# Nanobody design against a DUF1878 domain-containing protein from Bacilli

Target sequence: MLRLKSEELITLLYHLSIMRKPFKKGIKKKHSKAEVKDFVATYQSILDKLEEVDQEAELHEINLENDEIELLRSFLPWYIGELEAEINEEQQQGLDILKTINHMLLIPA

Starting nanobody, numbered sequentially along the chain: EVQLVESGGGLVQAGESLRLSCAASGSKGIIRSMGWYRQPPGKQREGVAAIIYQIAADYAESVKGRFAISKANAKNTVYLQMNSLRPEDTAVYYCKVETRRGDYWGQGTQVTVSS

Modelled complex:
Amino acid sequence: MLRLKSEELITLLYHLSIMRKPFKKGIKKKHSKAEVKDFVATYQSILDKLEEVDQEAELHEINLENDEIELLRSFLPWYIGELEAEINEEQQQGLDILKTINHMLLIPA
Amino acid sequence: EVQLVESGGGLVQAGESLRLSCAASGSKGIIRSMGWYRQPPGKQREGVAAIIYQIAADYAESVKGRFAISKANAKNTVYLQMNSLRPEDTAVYYCKVETRRGDYWGQGTQVTVSS
Repeated sequence: MLRLKSEELITLLYHLSIMRKPFKKGIKKKHSKAEVKDFVATYQSILDKLEEVDQEAELHEINLENDEIELLRSFLPWYIGELEAEINEEQQQGLDILKTINHMLLIPA
Repeated sequence: EVQLVESGGGLVQAGESLRLSCAASGSKGIIRSMGWYRQPPGKQREGVAAIIYQIAADYAESVKGRFAISKANAKNTVYLQMNSLRPEDTAVYYCKVETRRGDYWGQGTQVTVSS
């Protein structure tokens, strides 16, 4: 169970959305066609869940499956590292939010 | 059903400014982007500016530095500030809202810039 404030949800959704194509391209280099298809489906399922929320709510409960959680646990530390290398001051708040979400994923329920 | 309320536009001289407004209502889910496209006389509709997931502004190269898109205090409302207008900015400007369920277009607002 991932509990996100509206700002956190939008930040995660934005970054996953812009990285959808780069993610697919990257995993194609290391994985079989069948594995790539599964990872892309898992990634898309996360996007779909984030977009299905009630935008009027201030707190969102996102029920992620185990494979979705594992995908995020693999993706976020890598992505945060990439952003730290290149991010400007305008994107610092987004970076801090992603770090908070990453910590949420590491905490046992 | 998403409904769009557009305002602004009109006739101005080159170098002057205008501000367009677009307010979306009726969307239950997340709005992916809000912004403007324009259709100059006799030409294809082209993108102008958009706010993506309320986070990032994106601009056509021809308007960078002159136009600014911003989020208003009112819910699901954006402004397009158009400064240093040129005759080539003359067009019908359409608000566009993108959602997971589909895209929605405004009726269009005429902007005419005379030399």

All structures and effects described here come from a prediction model rather than from measurement, and real binding may differ.

## CDR1 and the target's acidic stretch

Trial 1 introduces G29->R in the nanobody's CDR1, and predicted binding is stronger. The glycine only grazes target E51, V53 and Q55. Arginine lies against target E52, forms a salt bridge with it and hydrogen-bonds to its backbone, while binder I52 loses contact with target Y14. A long, positive side chain plausibly suits this acidic surface. The variant becomes the parent sequence, on which further mutations are made.

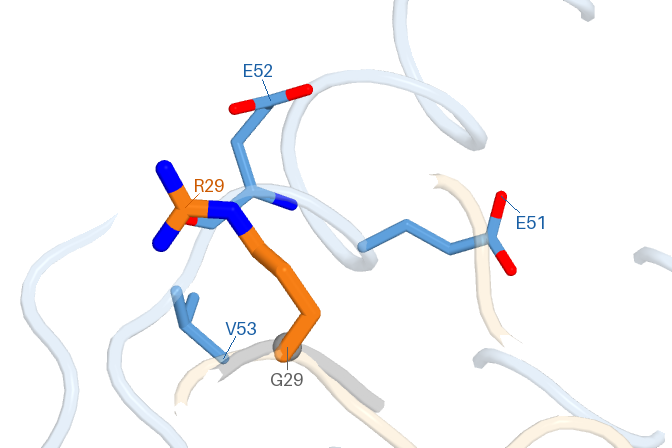
G29->R beside target E51, E52 and V53, with the old side chain in gray, the new one in orange and target residues in blue. Only one of the repeated predictions is pictured each time, with dashes for its possible hydrogen bonds; a bond that most other predictions lack is treated as absent in the text.

Trial 2 pairs R29->Q with I30->N, and predicted binding is much weaker. The model finds no reliable placement for the nanobody. Glutamine cannot form the salt bridge to target E52, and asparagine puts a polar group where I30 rests against target L9, I10, L13, V53 and Q55, a mostly hydrophobic patch. Either change could be responsible, and neither is kept.

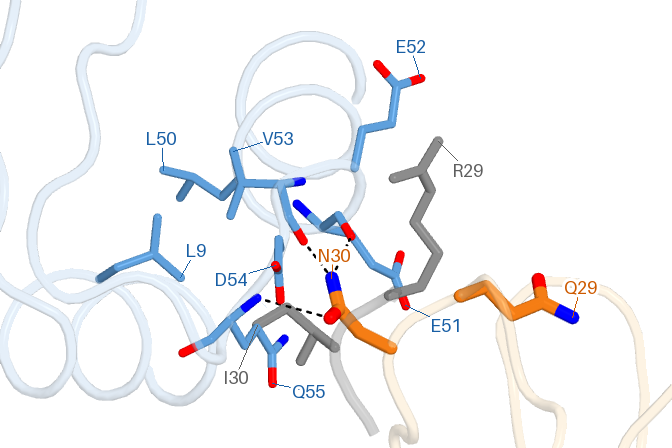
I30->N and R29->Q with target L9 and the stretch from L50 to Q55.

## Where CDR1 and CDR2 meet the target helices

In trial 3, R29->Y and Y53->R are computed to be strongly unfavorable. Tyrosine at 29 still touches target E52 but loses the salt bridge and hydrogen bond. In CDR2, R53 turns the former hydrogen bond to target E51 into a salt bridge and stays against Y14, but gives up L13. Binder S27 and K28 also lose their backbone hydrogen bonds to target Q55. The new charge pair apparently cannot offset these losses.

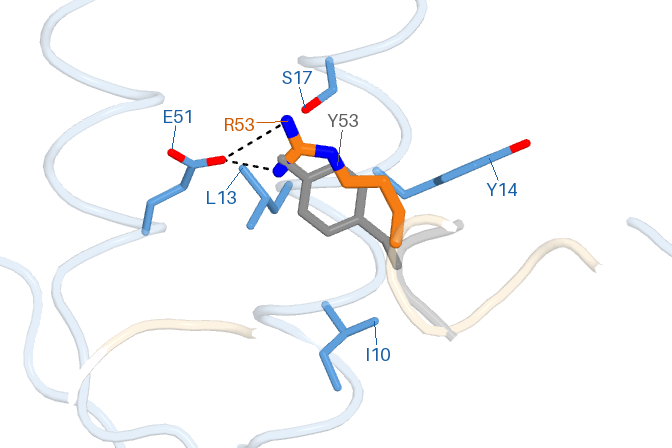
Y53->R among target I10, L13, Y14, S17 and E51.

Trial 4 combines S27->Y, R29->E, I31->F and Y53->K. Predicted binding is far weaker, and the complex cannot be modelled with confidence. E29 would bring a negative charge near target E52, K53 removes the ring lying on target L13 and Y14, and positions 27 and 31 gain bulk near target Q55. Their separate effects are unknown.

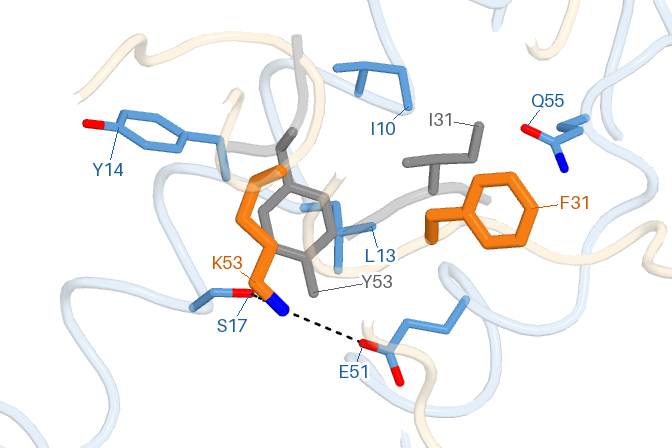
Y53->K and I31->F with target L13, Y14, S17, E51 and Q55.

With I30->V, R32->N, Y53->L and A56->V, trial 5 is computed to be very unfavorable. No dependable binding geometry emerges. The mutations shorten the hydrophobic side chain at 30, remove R32's salt bridge to target E51, replace the ring and hydroxyl at 53, and enlarge the residue touching target Y14 from position 56. Keeping most of these sites hydrophobic is evidently not enough.

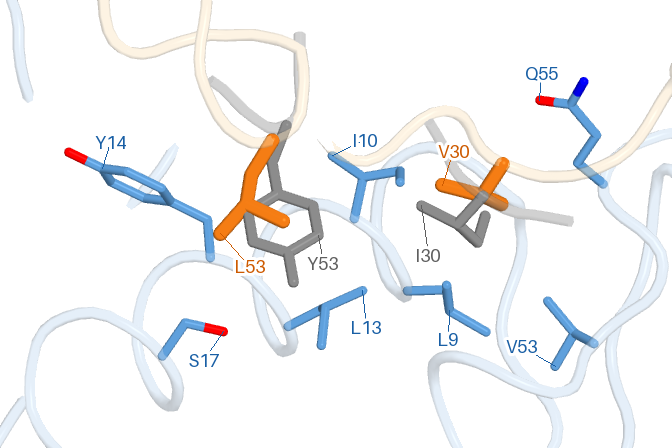
I30->V and Y53->L laid onto the parent's pose, near target L9, I10, L13, Y14 and V53.

Trial 6 tests R29->G, I31->G, I55->D and A56->V, and predicted binding is much weaker. The nanobody's position becomes uncertain. Besides removing the arginine that reaches target E52, the glycines may loosen CDR1. Aspartate at 55 would place a charge where isoleucine covers target I10 and Y14, which is usually costly on a nonpolar surface.

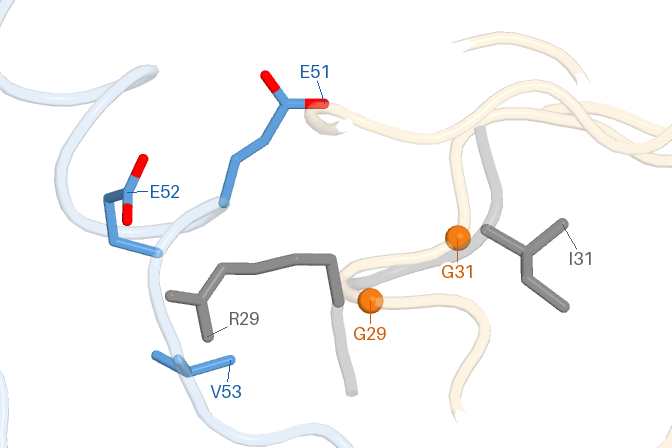
R29->G and I31->G laid onto the parent's pose, beside target E51, E52 and V53.

Trial 7 makes S27->K, R29->K, Y53->F and I55->T, a set computed to be unfavorable. K27 loses the backbone hydrogen bond to target Q55, and K29 merely brushes target E52 and Q55 despite retaining a positive charge. F53 spreads across target I10, L13, Y14 and S17 but has no hydroxyl to bond with E51. The smaller T55 keeps target Y14 and loses I10. The aromatic contact survives, so the cost may lie in the surrounding losses. The parent sequence is still that of trial 1.

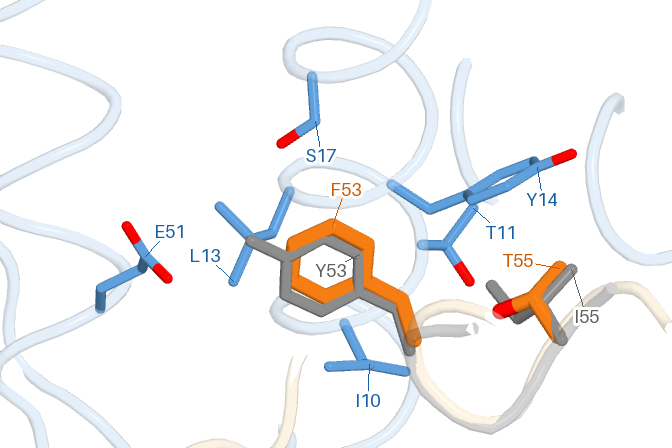
Y53->F and I55->T against target I10, L13, Y14, S17 and E51.

## Charged contacts around target D48 to E56

Trial 8 brings together K28->R, Q54->G, A56->K and R100->K, and predicted binding is stronger. R28 retains the backbone hydrogen bond to target Q55 and adds a salt bridge to target D54. G54 gives up only a marginal contact with target I10, and K56 rests on target Y14 as alanine did. In CDR3, K100 keeps salt bridges to target D48 and E52 but now only leans against E51.

Binder Y53 also gains a hydrogen bond to target S17, and R29 a backbone hydrogen bond to target Q55, while I30 loses target L9. The added charge pairing is a plausible benefit, though this trial cannot separate the mutations. All four enter the parent sequence.

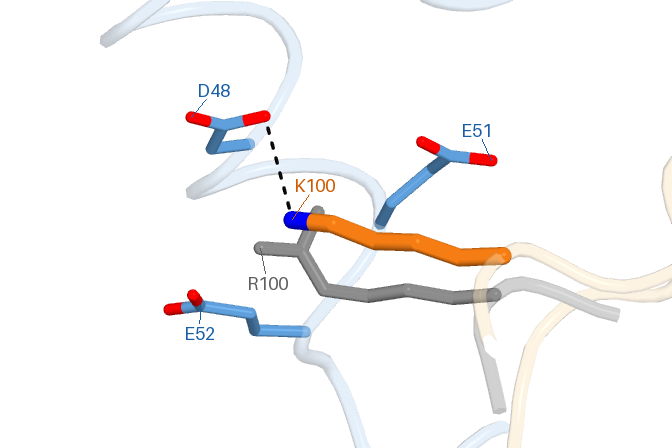
R100->K facing target D48, E51 and E52.

The single mutation R32->L in trial 9 is computed to be strongly unfavorable. In the parent sequence, R32 lies along target E51 and forms a salt bridge with it; with leucine, the model no longer settles on a complex. A nonpolar side chain offers the carboxylate no partner, which suggests that this polar contact helps position the nanobody.

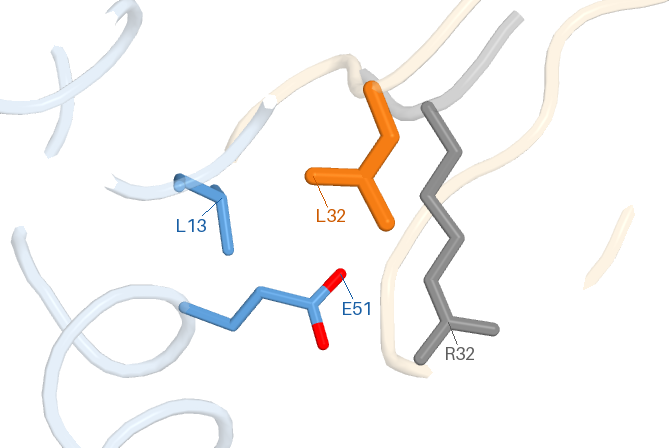
R32->L laid onto the parent's pose, near target L13 and E51.

Predicted binding is weaker in trial 10, which combines R28->K and I55->V. Lysine preserves the backbone hydrogen bond to target Q55 but not the salt bridge to D54. Valine stays on target Y14 but no longer reaches I10. Both mutations look conservative, yet each shortens a side chain and loses a contact, so reach may matter as much as chemical class.

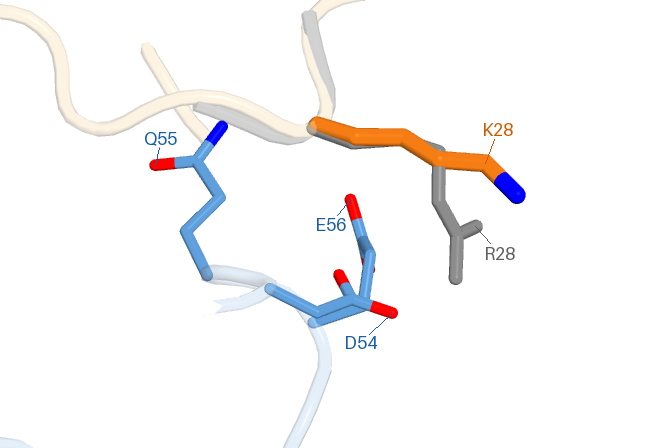
R28->K beside target D54, Q55 and E56.

## CDR2 and CDR3

Trial 11 changes only Y53->I, and predicted binding is far weaker. The tyrosine covers target L13, Y14 and S17 and hydrogen-bonds to S17 and E51, whereas the isoleucine variant has no trustworthy docked structure. Isoleucine is hydrophobic but branched, and probably cannot replace a flat ring with a polar tip.

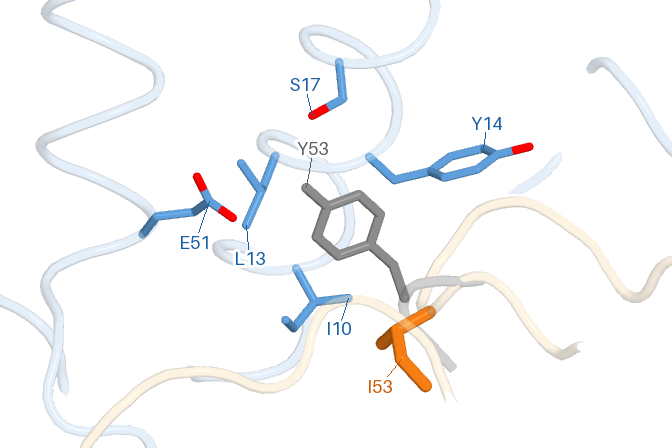
Y53->I laid onto the parent's pose, among target I10, L13, Y14, S17 and E51.

Trial 12 makes T99->Q and R101->H in CDR3, and the pair is computed to be favorable. Neither position touches the target consistently, before or after. Elsewhere, binder R28 settles against target D54, while Y53 loses its hydrogen bond to target E51 and its close fit against S17, keeping the hydrogen bond to S17. These contacts do not explain the gain, which may come indirectly through loop shape. Both mutations join the parent sequence.

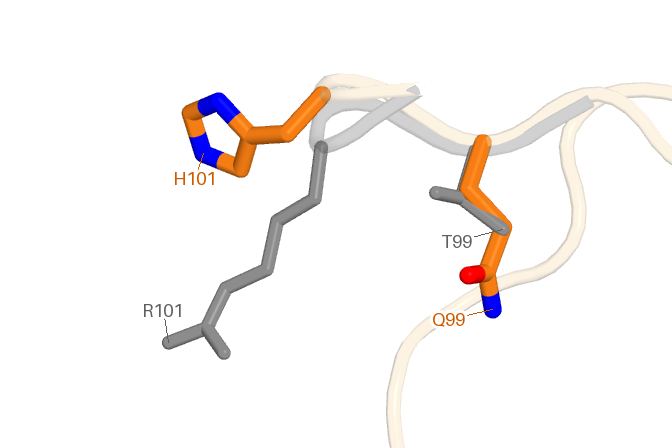
R101->H and T99->Q, with no target residue close enough to be drawn.

For trial 13, with R28->N, Y53->W, K56->D and K100->R, predicted binding is much weaker. N28 loses the salt bridge to target D54, and R100 pairs with target D48 but not E52. W53 covers target L13, Y14, S17 and E51 without the hydrogen bond to S17. D56 gains a hydrogen bond to target Y14, while binder S27 loses its bond to target Q55. The lost polar contacts, and a less positive binder facing an acidic site, may outweigh the larger ring.

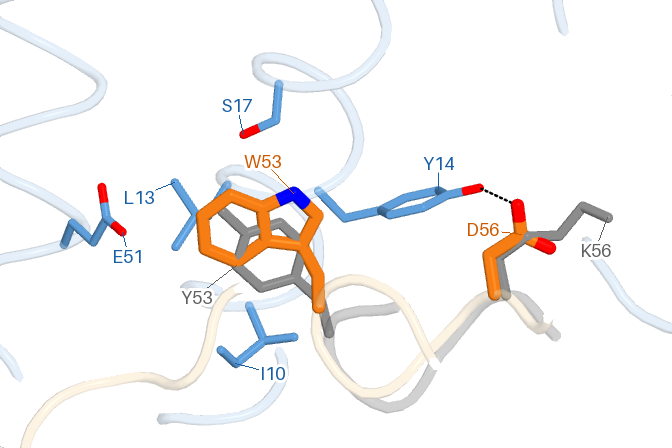
Y53->W and K56->D with target I10, L13, Y14, S17 and E51.

Trial 14 applies R28->Q, I30->N, R32->K and Y53->P, which together are computed to be very unfavorable. The model cannot place this variant reliably. It removes the charge facing target D54, makes the contact with target I10 and V53 polar, shortens the partner of target E51 and replaces the ring on target L13 and Y14. With so much disturbed, it says little about whether lysine alone could serve at 32.

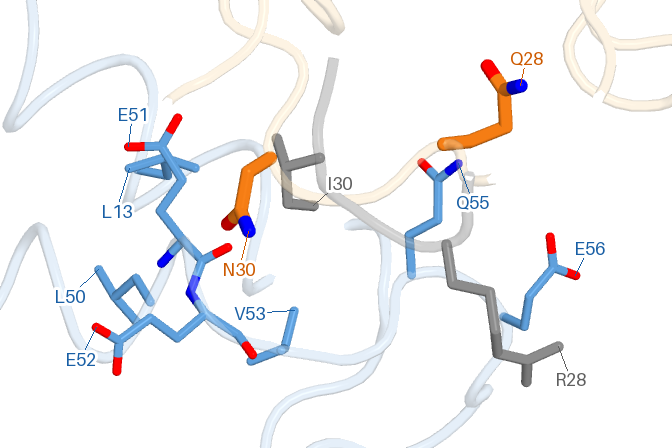
I30->N and R28->Q laid onto the parent's pose, near target L13, E51, V53, Q55 and E56.

In trial 15, Y53->H alone makes predicted binding weaker. Histidine still lies on target L13 and Y14 but forms no hydrogen bond to S17. The penalty is milder than with isoleucine, suggesting that a flat ring does part of the job and that tyrosine's greater length and hydroxyl add to it.

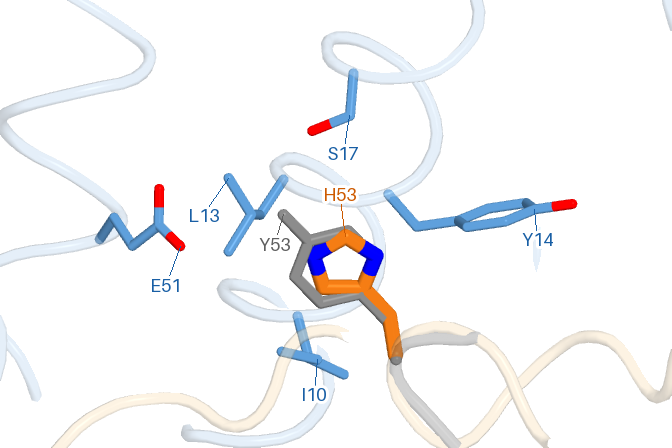
Y53->H among target I10, L13, Y14, S17 and E51.

Trial 16 restores several starting residues through R29->G, G54->Q, Q99->T and K100->R, and is computed to be strongly unfavorable. R100 forms salt bridges with target D48, E51 and E52, and binder I30 regains target L9 and L13. However, G29 loses the backbone hydrogen bond to target Q55, and the unchanged R28 lets go of target D54 and Q55. Q54 only skims target I10, and position 99 stays out of contact. Arginine at 29 may therefore help hold CDR1 in place, though the other reversions could contribute.

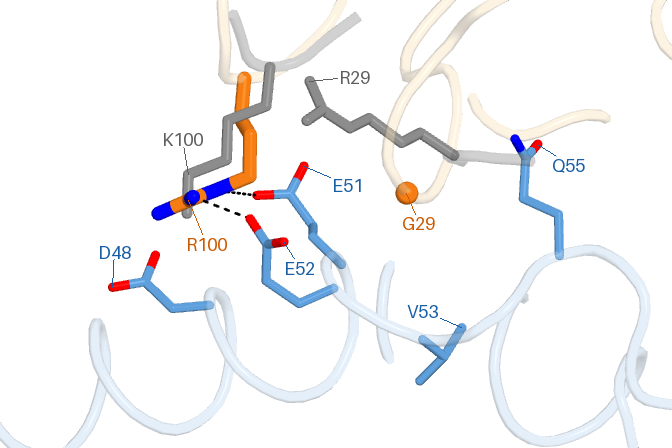
K100->R and R29->G with target D48, E51, E52, V53 and Q55.

## The surface around target Y14 and E51

Trial 17 introduces S27->Q and I55->Y, and predicted binding is weaker. Q27 keeps the backbone hydrogen bond to target Q55. Y55 retains target I10 and Y14, extends to T11 and hydrogen-bonds to H15. Binder Y53 gains closer contact with target S17, but I30 loses target I10. The bulky ring may shift its neighbors, although the contacts give no clear explanation for the decline.

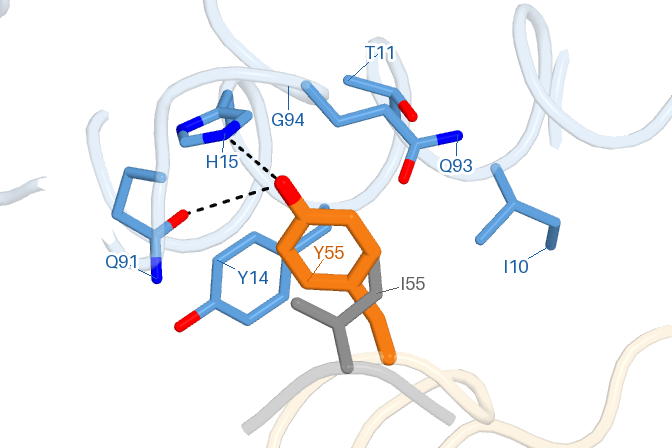
I55->Y near target I10, T11, Y14 and H15.

Y53->A, the only mutation in trial 18, is computed to be highly unfavorable. No convincing complex is predicted. A methyl group can neither cover target L13 and Y14 as the ring does nor reach S17, which supports the view that this side chain anchors CDR2.

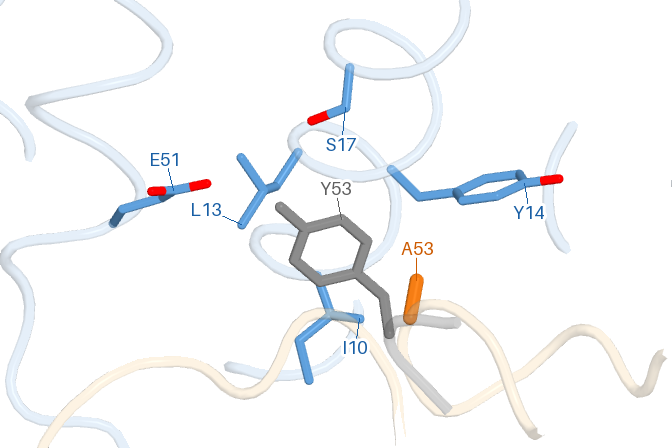
Y53->A laid onto the parent's pose, among target I10, L13, Y14, S17 and E51.

Trial 19 tests R32->H, and predicted binding is weaker. Histidine stays against target E51 but replaces the salt bridge with a hydrogen bond, and binder Y53 regains its own hydrogen bond to E51. Set beside the larger loss with leucine, this suggests that a mostly neutral hydrogen-bond donor partly satisfies the glutamate, while a positive charge suits it better.

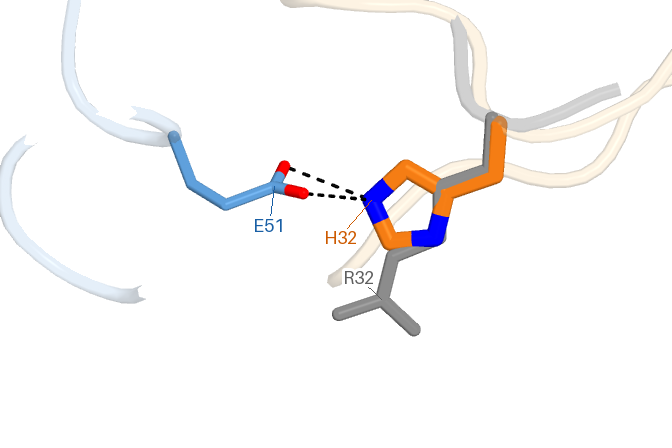
R32->H beside target E51.

## What the target wants from a binder

The best design is that of trial 12, carrying K28->R, G29->R, Q54->G, A56->K, T99->Q, R100->K and R101->H. Its interface is modelled with confidence, and its predicted binding is much stronger than that of the starting nanobody.

Final sequence: EVQLVESGGGLVQAGESLRLSCAASGSRRIIRSMGWYRQPPGKQREGVAAIIYGIKADYAESVKGRFAISKANAKNTVYLQMNSLRPEDTAVYYCKVEQKHGDYWGQGTQVTVSS

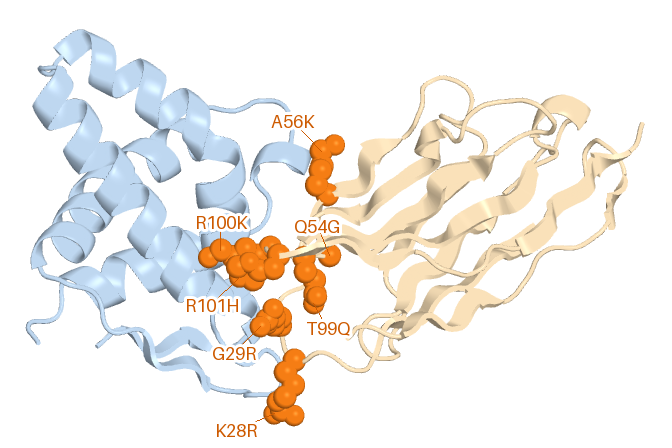
The final complex, with the target in pale blue, the binder in pale orange and side chains that differ from the start as orange spheres.

The predictions favor positive side chains along the target's acidic stretch. Binder R32 pairs with target E51, R28 with D54, K100 with D48 and E52, and framework K75 with E56. Single mutations support arginine at 32 and at 29, although in the final model R29 holds target Q55 through a backbone hydrogen bond rather than pairing with E52. Binder S27 and R28 make backbone hydrogen bonds to the same glutamine.

On the neighboring helix, the predictions favor tyrosine at binder position 53, with its ring on target L13 and Y14 and a hydrogen bond to S17. Isoleucines at 30 and 55 cover target I10, with I30 also meeting V53 and I55 meeting Y14, where binder K56 rests as well. Evidence for these isoleucines comes only from combined mutations, as does that for Q99 and H101, which lie off the interface.

The predictions disfavor replacing Y53, especially with an aliphatic residue, and removing the charge at 32. Less certainly, they argue against shorter or acidic residues at 28 and 29, and against smaller or polar ones at 30 and 55. A larger side chain that touches more of the target does not by itself ensure stronger predicted binding.